Target, a DUF3567 domain-containing protein from Pseudomonadota: MEAADMMIVFDNPVMHVVDYPAQDAVEVIDKRVSKGVLMRNGAAQRFRAELKALVSGEPDIEAFGDLLEEYGSLFNQPAVYH

Starting antibody Fv, numbered sequentially along each chain: VH: QVQLVQSGAEVKKPGSSVKVSCKASGGNFRIYEISWVRQAPGQGLEWMGWIFVGDGLTNYAQKFQGRVIITADESSNTAYMELNSLKSEDTAVYYCAKEGVFYVYGPSPELVWVLDIWGQGTMVTVSS VL: DIVLTQTPLSLPVSLGDQASISCRSSQSLRRRRRRTYLHWYLQKPGQSPKLLIYKASNRASGVPDRFSGSGSGTDFTLKISRVEAEDLGVYFCSQDRYLLGYTFGAGTKLELK

Structure prediction before any mutation:
């Protein structure tokens, strides 16, 4: 896999998620406030697992907001959409 | 098997600082999520904050914001909690604890993260 | 701002008794958009807390089946069907707000009469 590879993993009205598997990183944007965070290593692993579990369970839109609120003030970067 | 071993007891004066260490063994420290929890004598448990080790991302309880600094050193597999401007009410046992993940089976299977592995605790006494 | 209220604060028992400990959460339902889970810990004298029950009713590894947890919403219960000497100590419930932190109840001391 090329080092520059990225994948838009998920996008809905609440969040935009880009996975960078080669860098062991995930970028998450809270679209409600146009803020984002780049998570690596353990944080990325945890978020990926939580998002995957959420999506597999027939979530309503509020559930995605609830997931983002768990990460709270970590969303401190301006949003960059891909 | 993951273990957390903390530094020894400390006696401090009001206004000073303390830095408690938490050395991890077993497993991959870089991916750990470490919380710090304290317990004043005869009292309950109070969460102070957490760190994602590899990222350095932290979150602190509002009560401790501005006084606590949580860090980690991957080269020594050690997390640290520093508490500044100590007061007598900061006398407590300070614990580090690692998040574990558990799979819950059922019609909607899910992963649950919870404080699973705890260090032995570090008594910090603040007295004149 | 979640408050966990445990009752009783002290529970004297004889060995072999059934014991029941209650934990009530003040606001977990009003914040249902955030995932919150209720856990139970046992702290034996001179030891650190140990995870006993996670997500209200799931026993942690090595926890005997005489321990059971139940409840949902704001009301949760931990039961011990037959108290043994190794069960003595302080039981804490904990509201896991996940990355937003943890809240603990004040504890219930299970002790011999």
């Amino acid at each position: 896999m090329e080092a520059a590879d990225m994948m838009i993993v998920f996008d809905n009205p609440v969040m935009h998620v880009v996975d960078y598997p080669a860098q062991d990183a995930v970028e998450v944007i809270d679209k409600r406030v146009s803020k984002g965070v780049l998570m690596r290593n353990g944080a990325a692993q945890r978020f990926r697992a939580e998002l995957k579990a959420l999506v597999s369970g027939e979530p309503d839109i509020e559930a995605f907001g609830d997931l983002l609120e768990e990460y709270g003030s970590l969303f401190n970067q301006p949003a960059v959409y891909h | 098997q993951v273990q957390l071993v903390q530094s020894g007891a400390e006696v401090k004066k009001p206004g000073s600082s303390v830095k408690v260490s938490c050395k991890a063994s077993g497993g991959n420290f870089r991916i750990y999520e470490i919380s710090w929890v304290r317990q004043a004598p005869g009292q309950g448990l109070e969460w102070m904050g957490w760190i994602f080790v590899g990222d350095g991302l932290t979150n602190y309880a509002q009560k401790f914001q501005g006084r606590v600094i949580i860090t980690a050193d991957e080269s020594s597999n050690t997390a640290y909690m520093e508490l500044n401007s100590l007061k007598s009410e900061d006398t407590a046992v300070y614990y580090c604890a690692k998040e574990g993940v558990f799979y819950v089976y059922g019609p909607s299977p899910e992963l649950v993260w919870v404080l699973d592995i705890w260090g032995q605790g570090t008594m910090v006494t603040v007295s004149s | 701002d979640i408050v966990l209220t445990q009752t009783p604060l002290s529970l004297p028992v004889s060995l072999g008794d059934q014991a029941s400990i209650s934990c009530r959460s003040s606001q977990s339902l009003r914040r249902r958009r955030r995932r919150t889970y209720l856990h139970w810990y046992l702290q034996k004298p001179g030891q650190s807390p140990k995870l006993l029950i996670y997500k209200a009713s799931n026993r942690a590894s090595g926890v005997p089946d005489r321990f059971s947890g139940s409840g949902s919403g704001t009301d949760f219960t931990l039961k011990i069907s037959r108290v043994e000497a190794e069960d003595l100590g302080v039981y804490f419930c904990s509201q896991d707000r996940y990355l937003l932190g943890y809240t603990f109840g004040a504890g219930t001391k299970l002790e011999l009469k």

Nothing was measured in a laboratory: all structures were predicted, and each outcome was judged by how the modelled interface scored.

The first mutant carried VH p.Glu33Asp in CDR-H1. The starting design had no reliable pose, so the glutamate had no assignable partner. The mutant scored below the start and was dropped. It could not be placed reliably either, leaving the cost of the shorter acid unexplained.

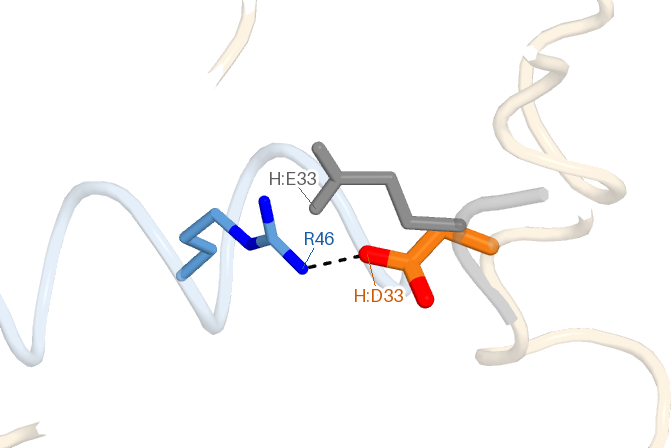
VH p.Glu33Asp is shown near target Arg46, with the old side chain gray, the new one orange and the target blue. Throughout, dashed lines are the polar contacts of just the one model drawn; the text follows the consensus of the predictions, so the two can differ.

VH p.Asp55Asn/VL p.Leu99His altered CDR-H2 and CDR-L3, at residues whose partners were likewise unknown. Predicted binding was reduced, and the start remained the working design. The pose was still uncertain and offered no explanation.

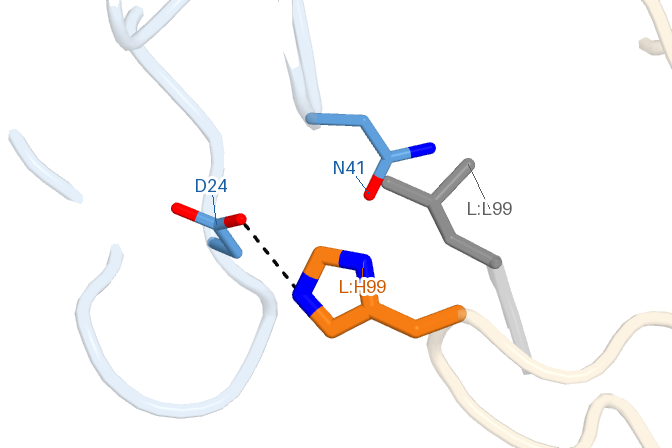
VL p.Leu99His is shown with target Asp24 and Asn41, the old binder laid onto the new pose.

VH p.Asp55Glu/VL p.Arg35Ile lengthened the CDR-H2 acid and removed a CDR-L1 charge, neither of which had defined contacts. The pair scored below the working design and was discarded. With no trustworthy pose, the cause could not be traced.

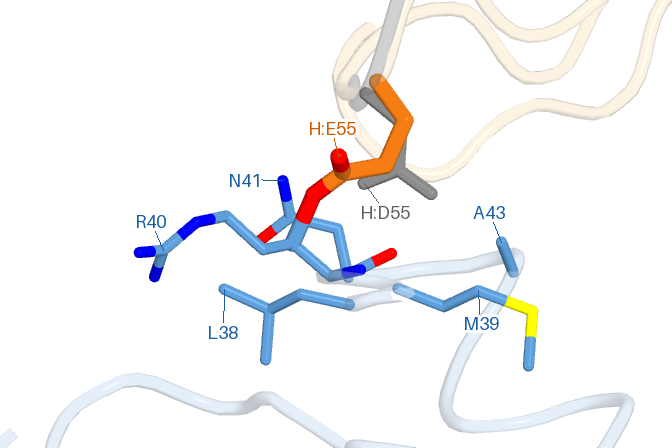
VH p.Asp55Glu is shown with target Leu38, Met39, Arg40, Asn41 and Ala43.

VH p.Arg30Val/p.Ile31Asn replaced adjacent CDR-H1 residues, again without known partners. The modelled interface improved, and this became the working design. In a now credible pose, VH Val30 lay against target loop residue Asn41, while VH Asn31 hydrogen-bonded to target Gln45 and the Gly42 backbone. A small hydrophobe beside an amide plausibly suited this junction of loop and helix, though neither mutation was tested alone.

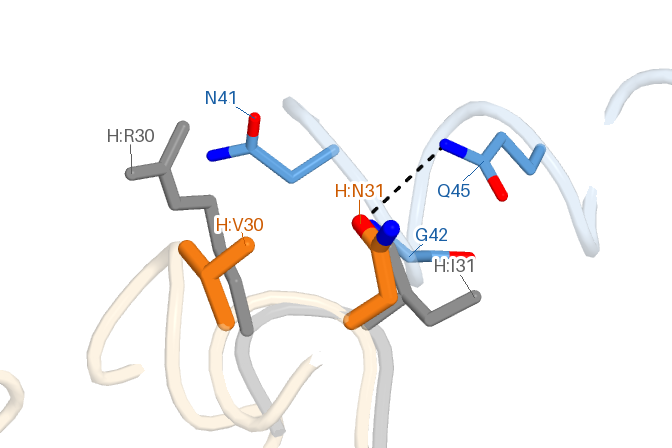
VH p.Arg30Val/p.Ile31Asn is shown with target Asn41, Gly42 and Gln45.

VL p.Leu99Ile changed a CDR-L3 leucine that rested on target Tyr71. Predicted binding was reduced, so leucine stayed. Isoleucine touched target Glu70 instead, and VL Tyr98 took up contact with Tyr71. Branching nearer the backbone may have fitted this helical surface less well.

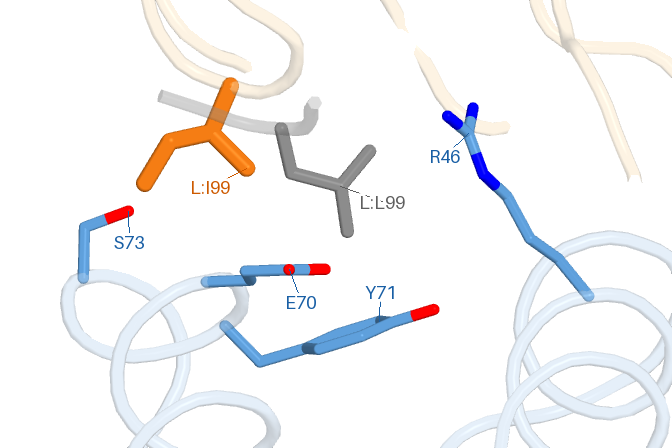
VL p.Leu99Ile is shown with target Arg46, Glu70, Tyr71 and Ser73.

VL p.Leu100Ile made the same exchange one residue along, where leucine had no consistent contact. Predicted binding was essentially unchanged, and the mutation was not kept. Isoleucine also found no stable partner, which probably explained the tolerance. New contacts from VL Arg33 to target Asp66 and from VL Leu99 to target Glu70 brought no evident benefit.

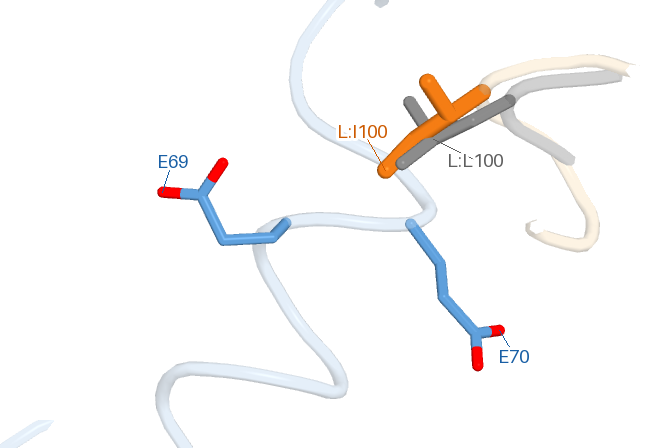
VL p.Leu100Ile is shown with target Glu69 and Glu70.

VH p.Phe52Met/p.Asp55Phe changed two CDR-H2 residues. The phenylalanine had covered target Gly42, Ala43 and Arg46, and the aspartate had hydrogen-bonded to the backbone of target Arg40. The mutant scored far below the working design and was rejected. It no longer docked convincingly. Loss of the flat ring, replacement of a hydrogen-bond acceptor by a bulky hydrophobe, or both could have been responsible.

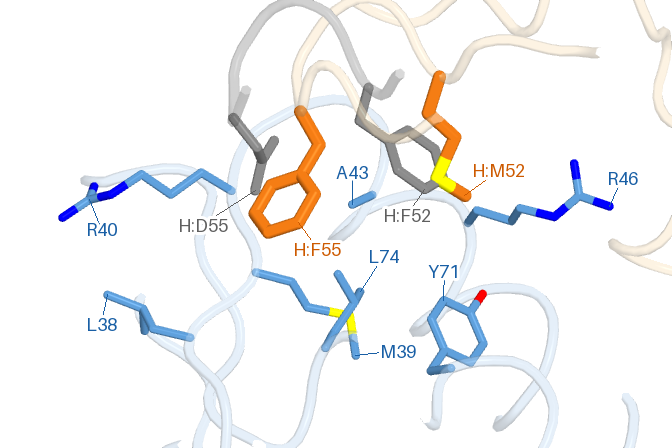
VH p.Phe52Met/p.Asp55Phe is shown with target residues including Arg40, Ala43, Arg46 and Leu74.

VH p.Pro109Ile replaced a CDR-H3 proline that had no persistent contact with the target. Predicted binding was improved, and the mutation was carried forward. Isoleucine only grazed target Ala53, while VL Leu99 gained contact with target Glu70. Such light contact explained little, and releasing proline's backbone constraint may have helped the loop settle.

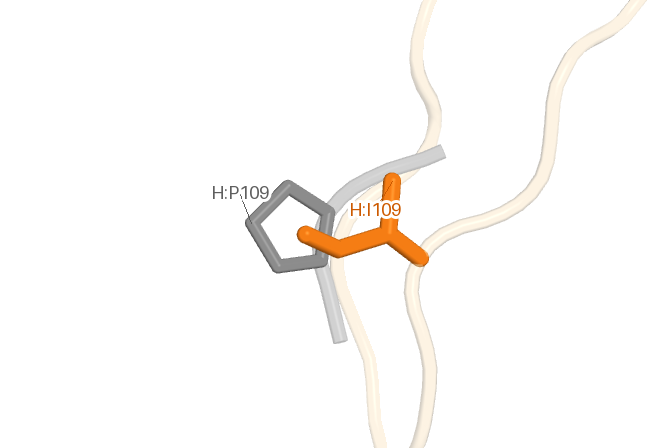
VH p.Pro109Ile is shown with no target residue near enough to be drawn.

VH p.Leu111Ile/VL p.Leu99Phe exchanged a CDR-H3 leucine lying on target Ala49, Glu50 and Ala53, and the CDR-L3 leucine on target Glu70 and Tyr71. The modelled interface deteriorated, and both leucines were retained. VH Ile111 reached only Ala49, while VL Phe99 met target Arg46 and Tyr71. Poorer coverage of the helix was a plausible cause, although the larger ring could have contributed.

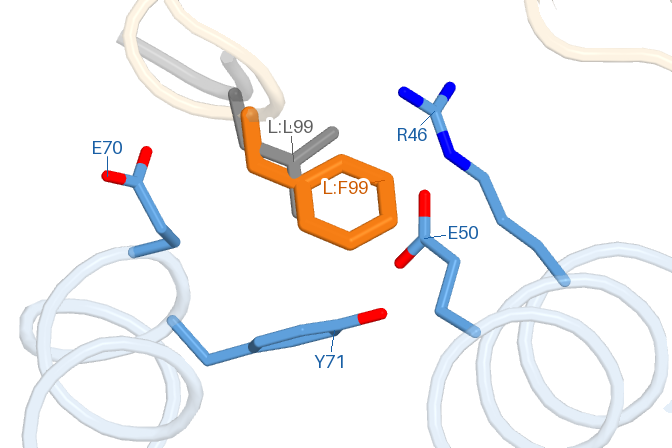
VL p.Leu99Phe is shown with target Arg46, Glu50, Glu70 and Tyr71.

VH p.Gly54Leu added a side chain in CDR-H2, where glycine just brushed target Asn41. Predicted binding was sharply reduced, so glycine stayed. No dependable pose remained. There may have been no room for leucine, or the turn may have needed backbone angles that favor glycine.

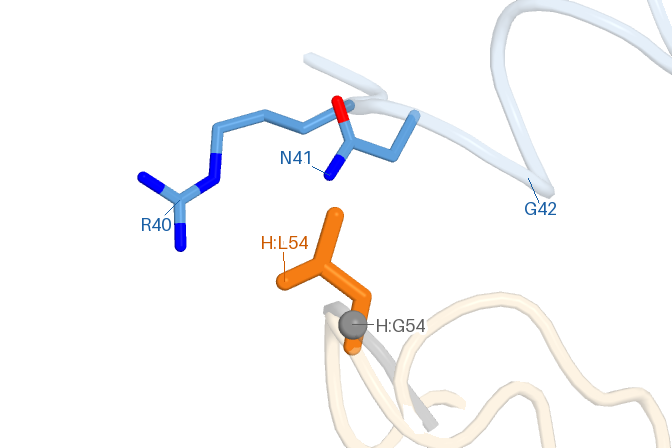
VH p.Gly54Leu is shown with target Arg40, Asn41 and Gly42.

VL p.Tyr98Gly removed a CDR-L3 ring that leaned on target Glu70. This mutant scored above the working design and replaced it. Glycine only skimmed target Arg46 and Glu70, but VL Arg34 in CDR-L1 gained salt bridges to target Glu50 and Glu70 and contact with Leu67. Removing the ring probably let the arginine reach these acids.

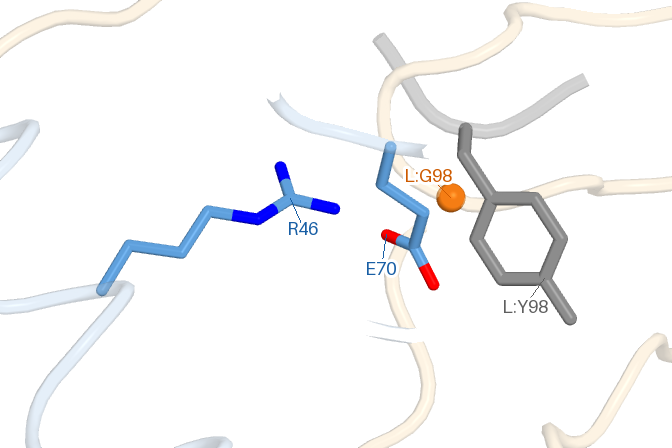
VL p.Tyr98Gly is shown with target Arg46 and Glu70.

VH p.Asn59Phe/VL p.Leu100Met changed a CDR-H2 asparagine with no regular partner and a CDR-L3 leucine that lightly touched target Glu70. The modelled interface deteriorated, and neither was adopted. VH Phe59 reached target Leu74, while VL Met100 held no contact. VH Trp50 and Ile109 picked up target Arg46 and Lys52, respectively, but VH Trp113 lost its hydrogen bond to target Glu50 and VL Arg34 left target Leu67. Those losses may have outweighed the added packing.

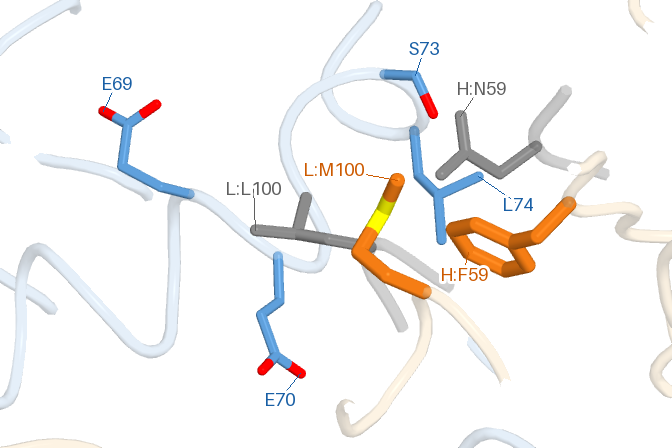
VH p.Asn59Phe/VL p.Leu100Met is shown with target Glu69, Glu70, Ser73 and Leu74.

VH p.Asn31Tyr enlarged the CDR-H1 residue that hydrogen-bonded to target Gln45. It scored about level with the working design, which kept asparagine. Tyrosine hydrogen-bonded to target Asp24 and spread over Asn41, Gly42 and Gln45, but VL Arg34 lost its salt bridge to target Glu50 and its contact with Leu67. Local gains and distant losses seemed to cancel.

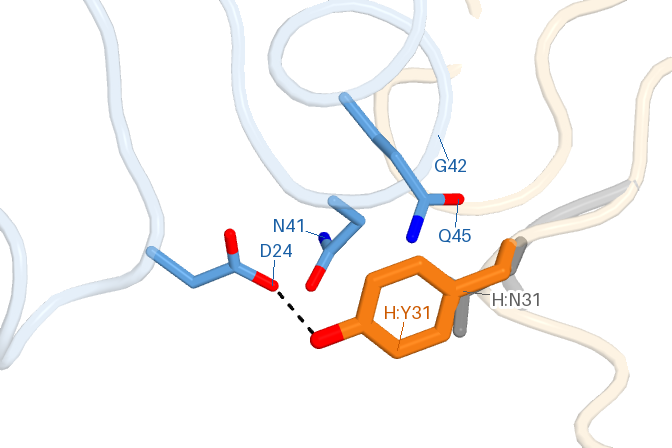
VH p.Asn31Tyr is shown with target Asp24, Asn41, Gly42 and Gln45.

VH p.Trp113Gln/VL p.Arg34Leu altered CDR-H3 and CDR-L1. The tryptophan had lain against target Arg46 and hydrogen-bonded to Glu50, while the arginine had paired with target Glu50 and Glu70 and touched Asp66 and Leu67. Predicted binding was about the same, and the working design stood. VL Leu34 made no lasting contact, but VH Gln113 hydrogen-bonded to target Arg46, against which VH Glu33 and Val101 now packed. Closer engagement of Arg46 may have offset the lost salt bridges.

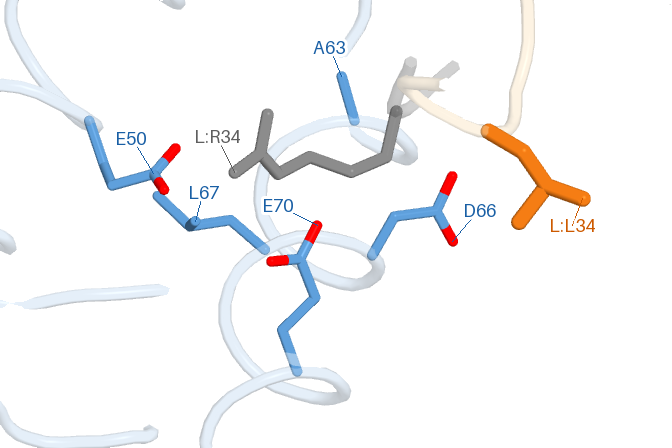
VL p.Arg34Leu is shown with target Glu50, Ala63, Asp66, Leu67 and Glu70.

VL p.Arg33Leu/p.Leu99Pro affected CDR-L1 and CDR-L3. The arginine had formed a salt bridge with target Asp66 and touched Asp60, Glu62 and Ala63. The leucine had contacted target Arg46, Glu70 and Tyr71, its backbone hydrogen-bonding to Glu70. The modelled interface deteriorated severely, and the pair was dropped. VL Leu33 merely touched Asp66, and VL Pro99 kept Glu70 and Tyr71 but lost the hydrogen bond. VL Arg34 also lost its bridge to Glu70. Both the missing charge and proline's lack of a backbone NH were plausible causes.

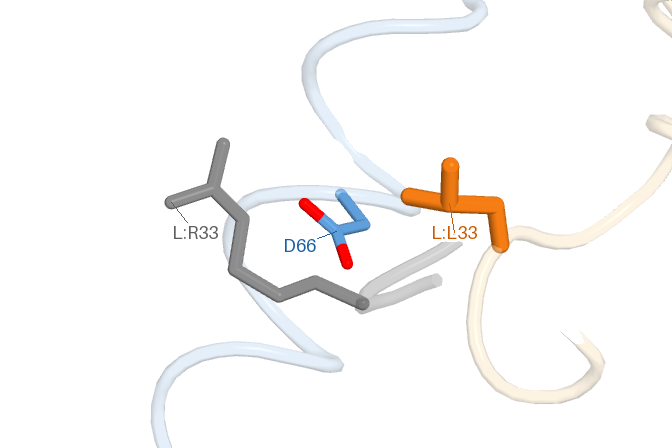
VL p.Arg33Leu is shown with target Asp66, the old binder laid onto the new pose.

VH p.Glu33Gln/VL p.Leu99Asn put amides in place of the CDR-H1 acid salt-bridged to target Arg46 and the CDR-L3 leucine against target Arg46, Glu70 and Tyr71. Predicted binding was improved, and both entered the working design. VH Gln33 hydrogen-bonded to Arg46. VL Asn99 preserved the leucine's contacts and added hydrogen bonds to Arg46 and Tyr71. This polar site probably suited an amide, although the credit could not be divided between the mutations.

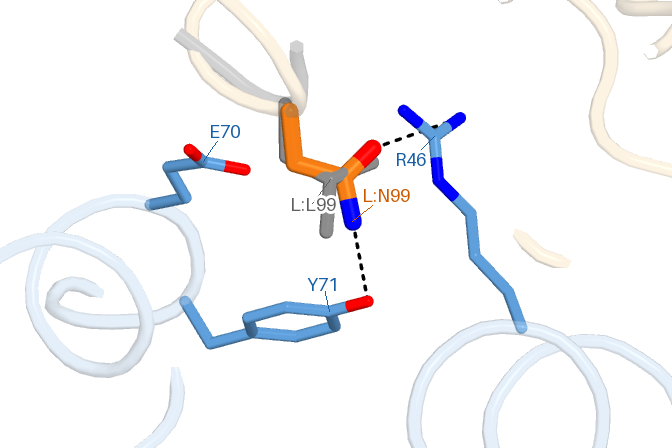
VL p.Leu99Asn is shown with target Arg46, Glu70 and Tyr71.

VH p.Phe52Asp substituted an acid for the CDR-H2 ring on target Gly42, Ala43 and Arg46. The mutant scored far below the working design and was set aside. Aspartate touched only Ala43, and the hydrogen bonds from VH Gln33 to Arg46 and from VL Asn99 to target Tyr71 disappeared. The ring apparently supported the surrounding network in a way that a complementary charge could not.

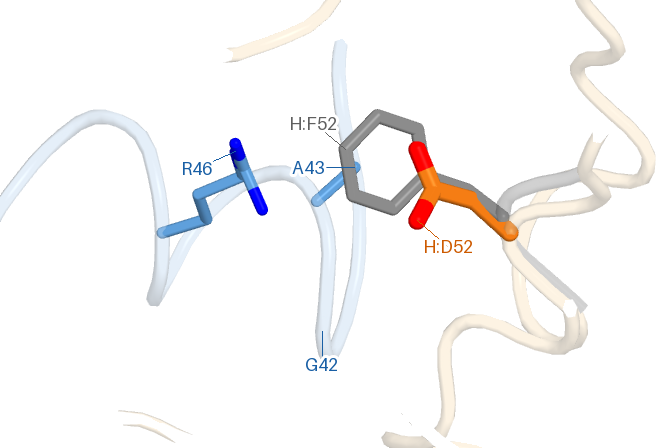
VH p.Phe52Asp is shown with target Gly42, Ala43 and Arg46.

VH p.Leu57Glu/p.Leu111Ile changed a CDR-H2 leucine on target Leu74 and the CDR-H3 leucine on target Ala49 and Glu50. Predicted binding was greatly reduced, and neither mutation was kept. The mutant could not be placed with confidence. A charge beside hydrophobic Leu74 was probably unfavorable, but VH Ile111 had also appeared in an earlier lower-scoring pair and may have shared the blame.

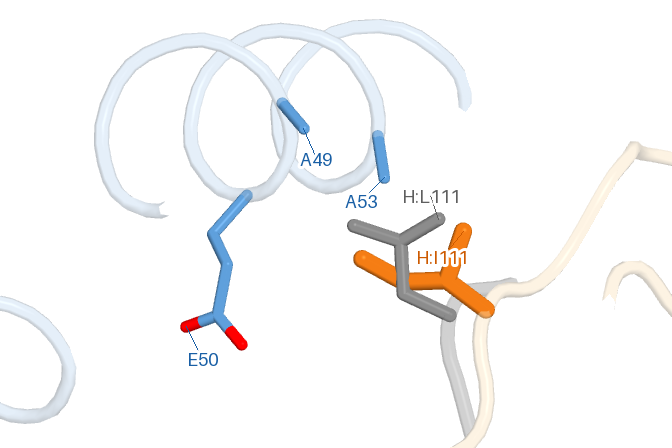
VH p.Leu111Ile is shown with target Ala49, Glu50 and Ala53, the mutant laid onto the earlier design's pose.

The best design overall combined VH p.Arg30Val/p.Ile31Asn/p.Glu33Gln/p.Pro109Ile with VL p.Tyr98Gly/p.Leu99Asn. It scored far above the start and had a confidently predicted interface.

Its sequence was: VH: QVQLVQSGAEVKKPGSSVKVSCKASGGNFVNYQISWVRQAPGQGLEWMGWIFVGDGLTNYAQKFQGRVIITADESSNTAYMELNSLKSEDTAVYYCAKEGVFYVYGPSIELVWVLDIWGQGTMVTVSS VL: DIVLTQTPLSLPVSLGDQASISCRSSQSLRRRRRRTYLHWYLQKPGQSPKLLIYKASNRASGVPDRFSGSGSGTDFTLKISRVEAEDLGVYFCSQDRGNLGYTFGAGTKLELK

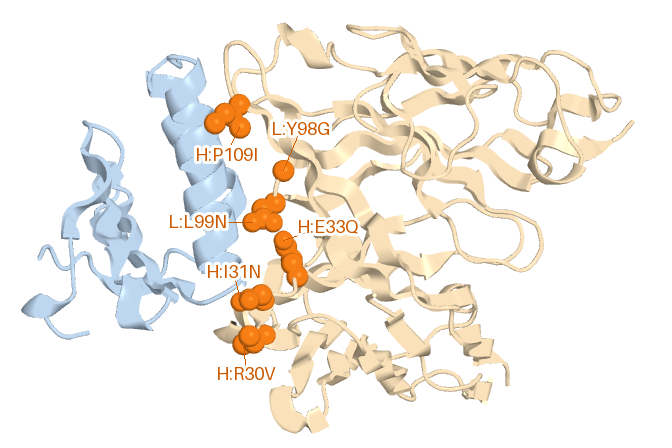
The whole final complex is shown with the target pale blue, the binder pale orange and side chains that differ from the start as orange spheres.

The predictions favored a binder that surrounded target Arg46 with aromatic packing and polar partners. VH Phe52 had the clearest support, joined by VH Trp113, a salt bridge from the untested VH Glu99, and amides at VH 33 and VL 99. The latter also tied in target Glu70 and Tyr71.

Along target Arg40 to Gln45, the favored arrangement was a small hydrophobe at VH 30, a hydrogen-bonding asparagine or tyrosine at VH 31, glycine at VH 54 and aspartate at VH 55. Aliphatic side chains covered the helical surfaces, with VH Leu57 on target Leu74, VH Leu111 on target Ala49 and Glu50, and VH Ile109 on target Ala53 and Ser56. The target's acidic Glu50, Asp66 and Glu70 were met by VL Arg33 and Arg34, apparently helped by glycine at VL 98, although VL Arg34 and VH Trp113 could be replaced together at little predicted cost.

Single mutations argued against an acid at VH 52, bulk at VH 54 and isoleucine at VL 99. Paired mutations argued, less certainly, against a charge at VH 57, isoleucine at VH 111, proline at VL 99, and giving up VH Asp55 or VL Arg33. Extra packing at the edges brought no predicted gain when polar contacts to target Glu50 were lost along with it.